Sequence changes in a minibinder against a diphosphoinositol-polyphosphate diphosphatase

The site on this enzyme, from Streptophytina, mixes aromatic side chains with charged ones around a short β-strand. A binder must therefore cover nonpolar surface while compensating any polar groups that it strips of water. All structures and binding outcomes discussed here are computational predictions, not measurements.

Target sequence: MVDNGIFRSGFPNSTNFSFLQSLSLRSIIYLCPEPYPEANTDFLMANGIQLYQFGIDGAKEPFVNIPEDTIREALKVVIDARNHPLLIHCKRGKHRTGCLVGCLRKLQRWCLTSVFDEYQRFAAAKARISDQRFMELFDTSSFKHLPMPFSCSKR

Starting sequence of the 89-residue binder: GVNTIEELFDRIRAAIRNGETSGVVDLNLPDADPDAPDDDADADADDPPPGYLFIYVMFPDPSSPYPNIVRLRVNPRGRIRFRIYTFPR

Co-folded model of the target and the binder:
């Protein structure tokens, strides 16, 4: 099945709102702890878009701490088709968004090589080993399996 | 140009079938600001220019077991530069 109902992006602003309207979004997942900006909140209210904020602190010092329970709660929103079309974003759409999407790929039974490859394409020079280790160690046993679009173990 | 997101996605699906790796499509955005900047250096920077947005979406590829990631670089007027990233085999 084609799944064009889940988008990811950097931080949209008012110059992007016309395009976002065209996506007919039902919801946005916002992964930053800061309050959603007023212009963005007004846009969501005007268009009936539900905001789900799962605040994850950006890196402080050299250490990154991604809360597993927060990612788990956000995934429950992502996998519920009633929330689609859905947009996921944080500040630049690379690290926190990358962790959430990587864990989604694990639920979809992607092999770790493909999960890391997707993450690295978005994070590029900013890729962090801590993000990839989080995705590797993330426990998916509490979720039902999603239909799988491909598998690295295919023969 | 195209008038709907579905027409945009159809163009992208055709690009995938034809083995294209990038393209440009104008999406008609009736609420877009006609005075918004339309200059667009063809940059492959990791971050979009001010006022632009990168949006990513997964497209299945009927000729491959692996999906494609498509990056949309959207300017304020609805000009969309897309790039198609395939997964390694």
């Amino acid at each position: 099945m084609v799944d064009n109902g889940i988008f990811r992006s950097g931080f949209p602003n008012s110059t992007n709102f016309s395009f976002l309207q065209s996506l007919s979004l039902r919801s946005i997942i916002y992964l930053c702890p800061e309050p959603y900006p007023e212009a963005n909140t007004d846009f969501l209210m005007a268009n009936g878009i539900q905001l789900y904020q799962f605040g994850i602190d950006g890196a402080k010092e050299p250490f990154v701490n991604i809360p597993e329970d927060t990612i788990r709660e956000a995934l429950k929103v992502v996998i519920d088709a009633r929330n689609h079309p859905l947009l996921i974003h944080c500040k630049r759409g690379k690290h926190r968004t990358g962790c959430l999407v990587g864990c989604l790929r694990k639920l979809q039974r992607w092999c770790l090589t493909s999960v890391f490859d997707e993450y690295q394409r978005f994070a590029a020079a900013k890729a962090r080993i801590s993000d990839q280790r989080f995705m590797e160690l993330f426990d998916t046993s509490s979720f039902k399996h999603l239909p799988m679009p491909f598998s690295c173990s295919k023969r | 140009g195209v008038n709907t997101i579905e027409e945009l996605f159809d163009r992208i699906r055709a690009a995938i079938r034809n083995g294209e790796t990038s393209g440009v499509v104008d999406l008609n955005l009736p609420d877009a600001d006609p005075d918004a900047p339309d200059d667009d250096a063809d940059a492959d920077a990791d971050d979009p220019p001010p006022g632009y947005l990168f949006i990513y979406v997964m497209f299945p590829d009927p000729s491959s077991p692996y999906p494609n990631i498509v990056r949309l670089r959207v300017n304020p007027r609805g000009r969309i530069r897309f790039r198609i990233y395939t997964f390694p085999r």

Initially, the binder's second strand pairs with the target backbone at R8, with contacts to target F7 and F19 on one side and target W110 and F122 on the other. Each mutant is compared with the parent sequence, meaning the best design so far. All changes are in the binder.

(1) G51N/I69V is predicted to outperform the parent sequence and replaces it. In a binder loop, N51 keeps glycine's backbone hydrogen bonds to target T15 and N16, adds a hydrogen bond to target N13 and packs against T15. In the third strand, the smaller V69 exchanges target E118 for F122, plausibly a better partner for a nonpolar side chain. Either change could be responsible.

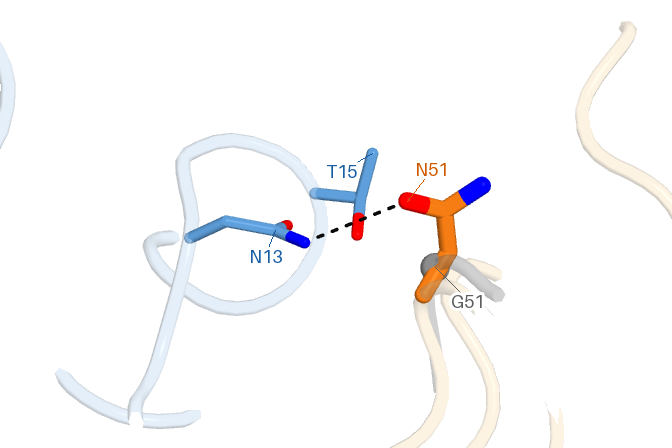
G51N beside target N13 and T15, with the old side chain gray, the new one orange and target residues blue. Dashes in these pictures mark polar contacts in a single prediction; the text counts only contacts that most of the models share.

(2) Against the parent sequence, V74M/F87R is predicted to make a far poorer binder. M74 still touches target F19, as valine did. In the fourth strand, however, F87 lay against target W110, D117 and E118, whereas arginine only grazes target R121. Losing the ring's packing probably matters, and the nearby acids supply no salt bridge in return.

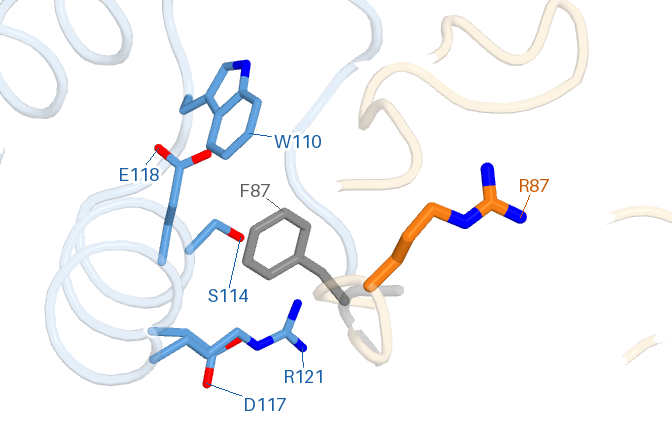
F87R with target W110, S114, D117, E118 and R121.

(3) In the prediction, P60I/F87K leaves the binder holding the target less tightly. Loop residue I60 gains a contact with target D3, but K87 finds no lasting partner. A flexible cation again seems a poor substitute for the ring.

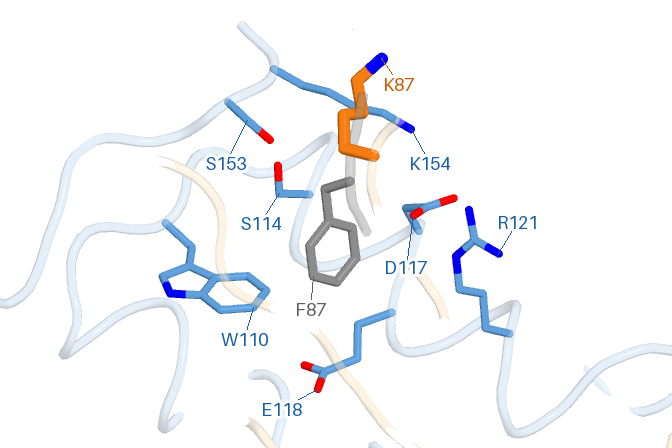
F87K with target W110, D117, E118 and R121.

(4) With Y56E/M58E, the complex is expected to form more readily, and this mutant becomes the parent sequence. In the second strand, E56 retains tyrosine's backbone pairing with target R8 and its packing on R8 and F122, while adding a salt bridge to R8. E58 trades methionine's contacts with target D3 and W110 for a salt bridge to target R105. Charge complementarity is the likely benefit, although the two contributions are not separated.

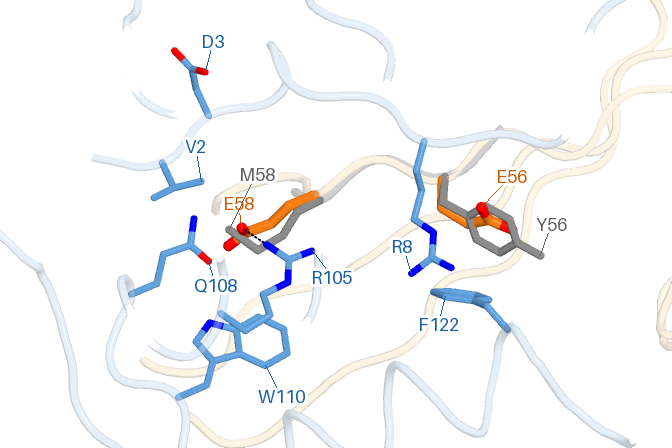
Y56E/M58E with target D3, R8, R105, W110 and F122.

(5) F9Y/E58Q/F87G is predicted to be strongly affinity-lowering. In the binder's first helix, Y9 contacts target V2 in place of N4 and F7. Q58 reduces the salt bridge with target R105 to a hydrogen bond, and G87 gives up the packing around target W110. With several regions disturbed, no single cause can be assigned.

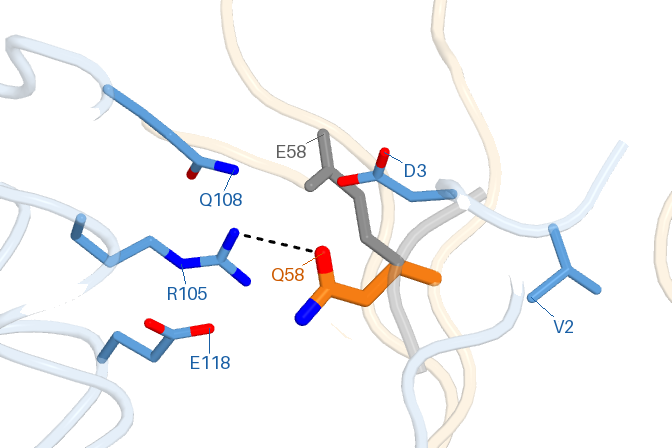
E58Q with target D3, R105 and Q108.

(6) Assuming the binder acquires P67I/L72W, the modelled complex is less stable. Both changes lie in the third strand. I67 touches target W110 as proline did, and W72 packs on target F7 and F19, where leucine scarcely reached F19. Binder I5 meanwhile loses target F19, so the indole may displace existing packing.

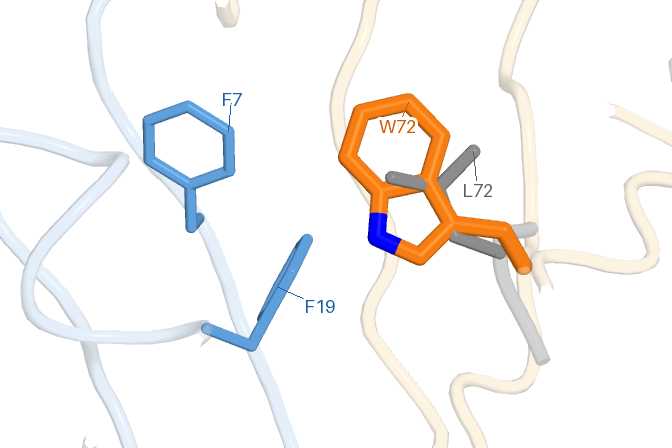
L72W with target F7 and F19.

(7) E56F/E58N/F87N is predicted to fall far short of the parent sequence. F56 preserves the strand pairing and packing but cannot form a salt bridge with target R8. N58 leaves target R105 to hydrogen-bond with target D3, and N87 makes no stable contact. The combined loss of ionic and aromatic interactions plausibly explains the size of the drop.

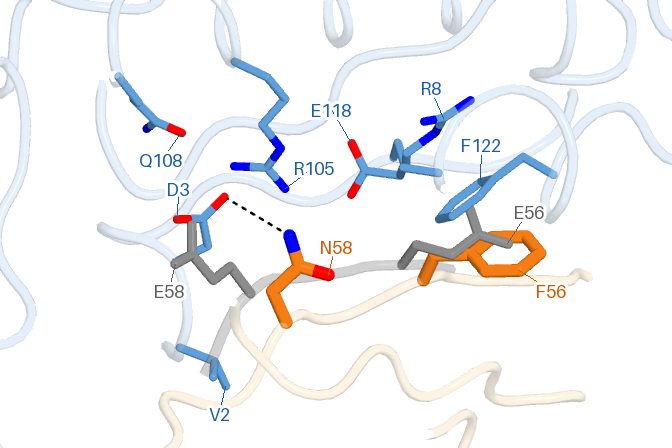
E56F/E58N with target D3, R8, R105 and F122.

(8) Relative to the parent sequence, N51S/E58H/R89L is a poorer binder in the prediction. S51 loses the hydrogen bond to target N13, and H58 exchanges target R105 for N4 and F150. The binder's terminal R89 packed on target W110 and F150 and paired with the backbone of target C111 and C152. Leucine offers only a backbone hydrogen bond to target S153, which may loosen this end of the interface.

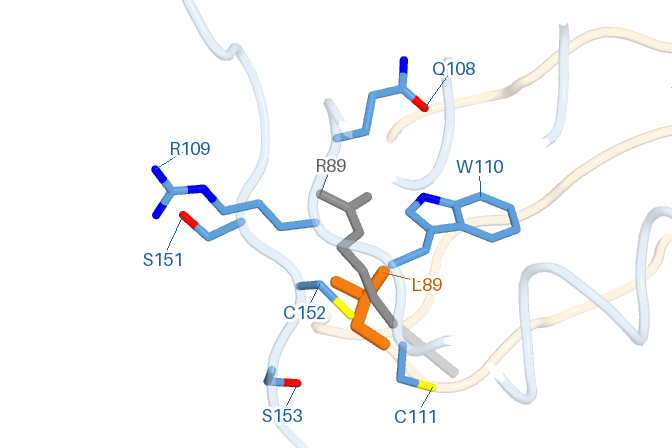
R89L with target W110, C111, C152 and S153.

(9) D31G/E58A/V69K is expected to leave the binder attached much less tightly. Loop residue G31 gains a backbone hydrogen bond to target S18, but A58 cannot bridge to target R105. K69 abandons target F122 and hardly reaches E118, so the new charge apparently earns nothing to offset the lost packing.

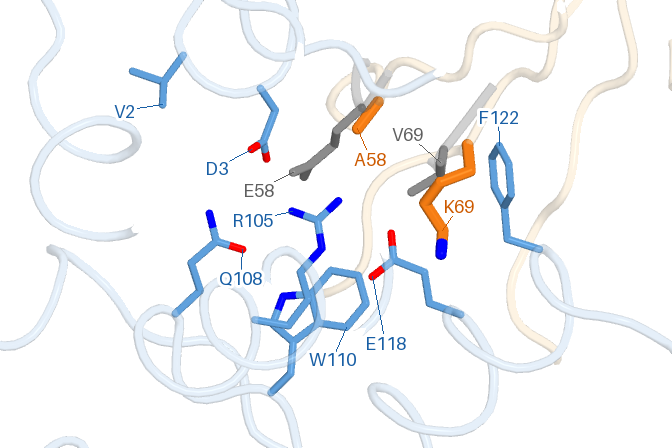
E58A/V69K with target R105, E118 and F122.

(10) If the binder carries L29M/I55K/P88V, the complex is predicted to form less readily. Loop residue M29 keeps target F19 but loses S18, while V88 preserves the backbone hydrogen bond to target S114. In the second strand, K55 retains target F7 and F19 and adds L87, but placing a charge among these nonpolar residues probably incurs a desolvation cost.

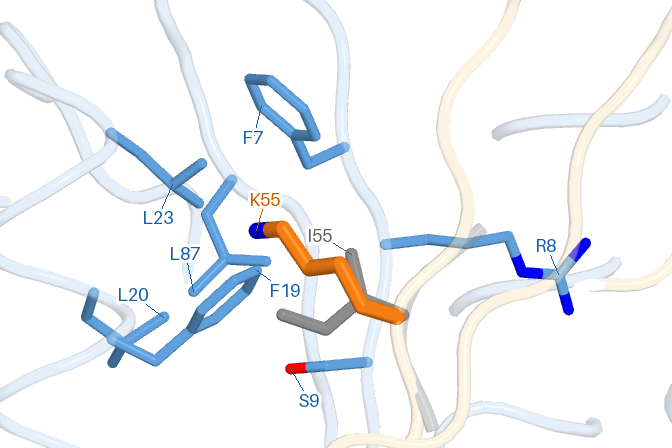
I55K with target F7, F19 and L87.

(11) E58V/P88G is computed to be affinity-lowering. V58 replaces the salt bridge to target R105 with packing on target F150, and G88 loses the hydrogen bond to target S114. Binder E56 also approaches the like-charged target E118. Glycine's flexibility may contribute by loosening the end of the fourth strand.

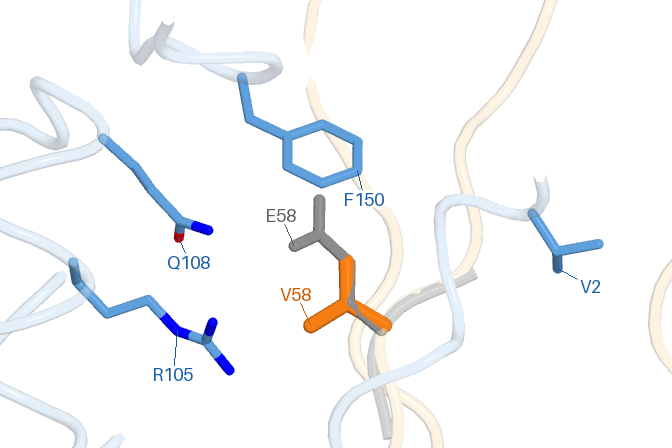
E58V with target R105, Q108 and F150.

(12) Given L27F/N51G, the modelled complex is about as stable as before, and the parent sequence stays. In the first strand, F27 keeps target F19 and adds S22. G51 loses the bond to target N13 and the packing on T15, but retains its backbone hydrogen bonds. Either asparagine contributes little or the added packing compensates.

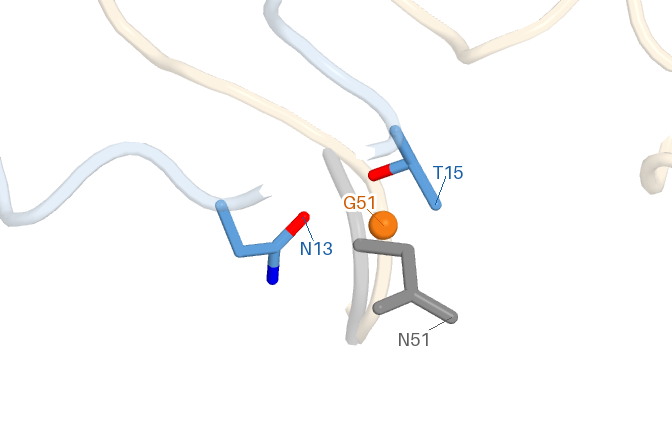
N51G with target N13 and T15.

(13) L29I/E56L is predicted to underperform the parent sequence. I29 contacts target S18 and F19 just as leucine did. L56 maintains the backbone pairing and packing but forfeits the salt bridge to target R8. This is the clearest local difference and supports, without proving, a preference for an acid here.

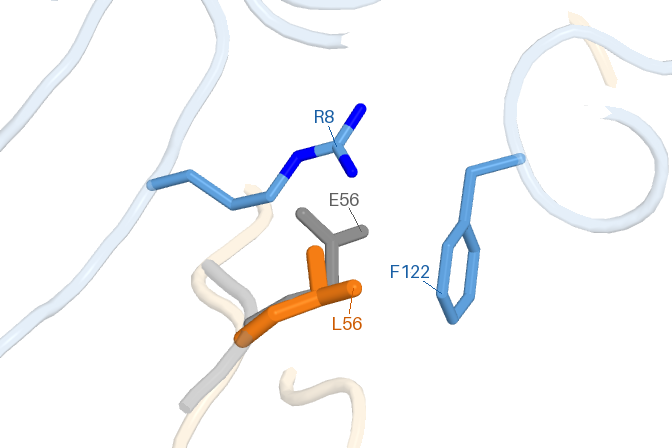
E56L with target R8 and F122.

(14) Compared with the parent sequence, E58W/Y85W is expected to be a much poorer binder. W58 lies against target R105 and Q108 without the salt bridge, while W85, in the fourth strand, keeps tyrosine's partners, target R121 and F122. The contacts alone do not explain so large a decline.

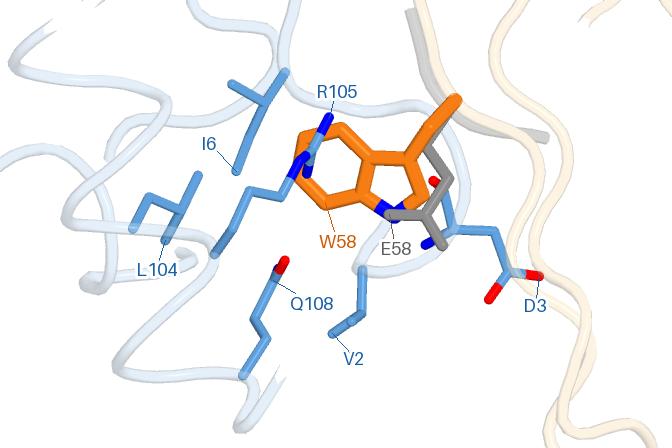
E58W with target D3, R105 and Q108.

(15) I55F/E58Q probably weakens binding, according to the prediction. F55 keeps target F19 and reaches S9, L20 and L87, but loses F7. Q58 hydrogen-bonds to target R105 and, through its backbone, to target N4. The ring may fit less well than isoleucine despite its reach, though the lost charge complicates that inference.

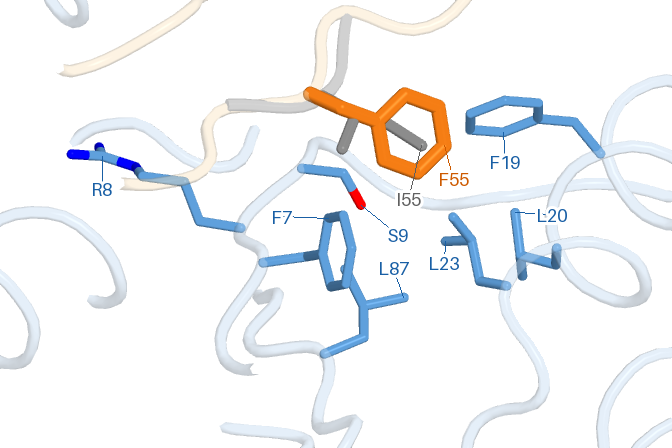
I55F with target F7, S9, F19, L20 and L87.

(16) With E6R/F54D/P67A, the complex is predicted to form more readily, making this the new parent sequence. In the first helix, R6 just brushes target M1, where glutamate had no steady contact, and A67 retains target W110. In the second strand, D54 pairs with the backbone of target G10, which phenylalanine barely approached. Extended strand pairing may help, but this bond also appears in several unsuccessful mutants that retain F54, so it cannot be the whole explanation.

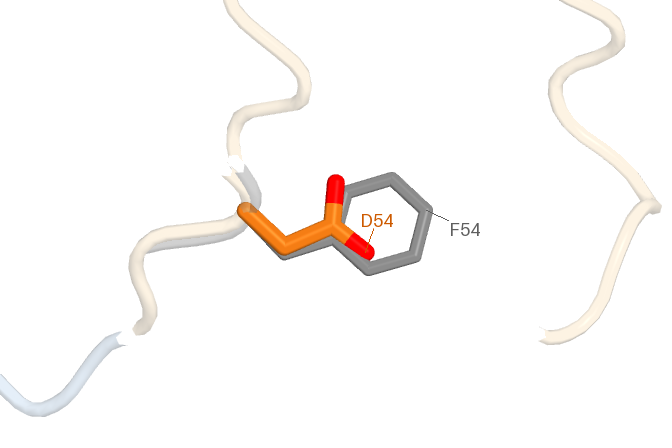
F54D, with no target residue close enough to be drawn.

(17) D46E/E58Q is predicted to be roughly affinity-preserving and is not carried forward. The longer loop residue E46 keeps target A124 and adds a hydrogen bond to the backbone of target A125. Q58 exchanges the salt bridge with target R105 for a hydrogen bond to target Q108. That salt bridge thus appears replaceable, at least alongside D46E.

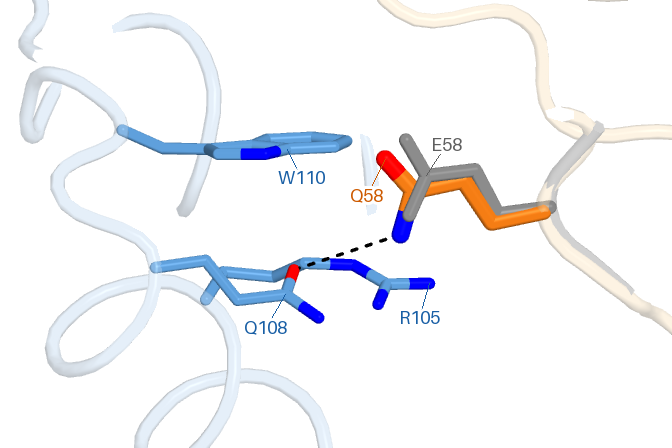
E58Q with target R105, Q108 and W110.

The best design is mutant 16, which combines G51N/I69V, Y56E/M58E and E6R/F54D/P67A. It is predicted to bind far better than the starting design, and its interface is modelled with confidence.

Final sequence: GVNTIRELFDRIRAAIRNGETSGVVDLNLPDADPDAPDDDADADADDPPPNYLDIEVEFPDPSSPYANVVRLRVNPRGRIRFRIYTFPR

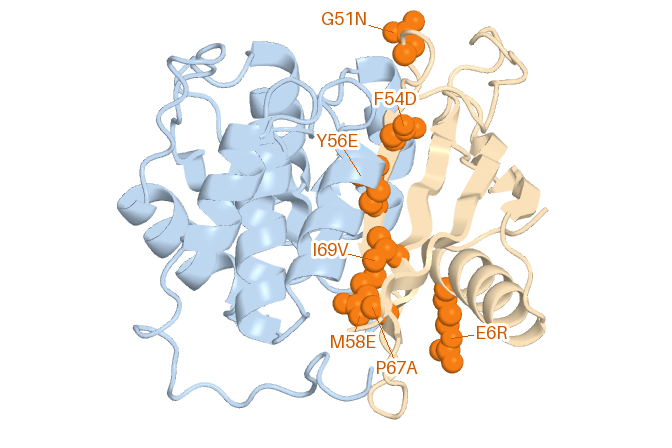
The final complex, with the target pale blue, the binder pale orange and side chains that differ from the start as orange spheres.

The predictions favor a binder whose second strand pairs with target R8 and G10 through positions 56 and 54. On one side, nonpolar binder residues I5, F9, L27, L29, L53, I55, V57 and V74 cover the patch around target F7 and F19. On the other, they favor a small nonpolar residue at 69 against target F122, phenylalanine at 87 against target W110, and P88 and R89 to secure the binder's end. Glutamates at 56 and 58 complement target R8 and R105, although glutamine at 58 is tolerated in one context, as is glycine at 51.

The predictions disfavor replacing F87 with a charged, polar or minimal residue, introducing lysine at 55 or 69, and exchanging the glutamates for nonpolar side chains. Extra bulk at 55, 72 or 85 also accompanies weaker predicted binding. Because every mutant combines changes, these preferences remain inferences, best supported where they recur, as at 56 and 87.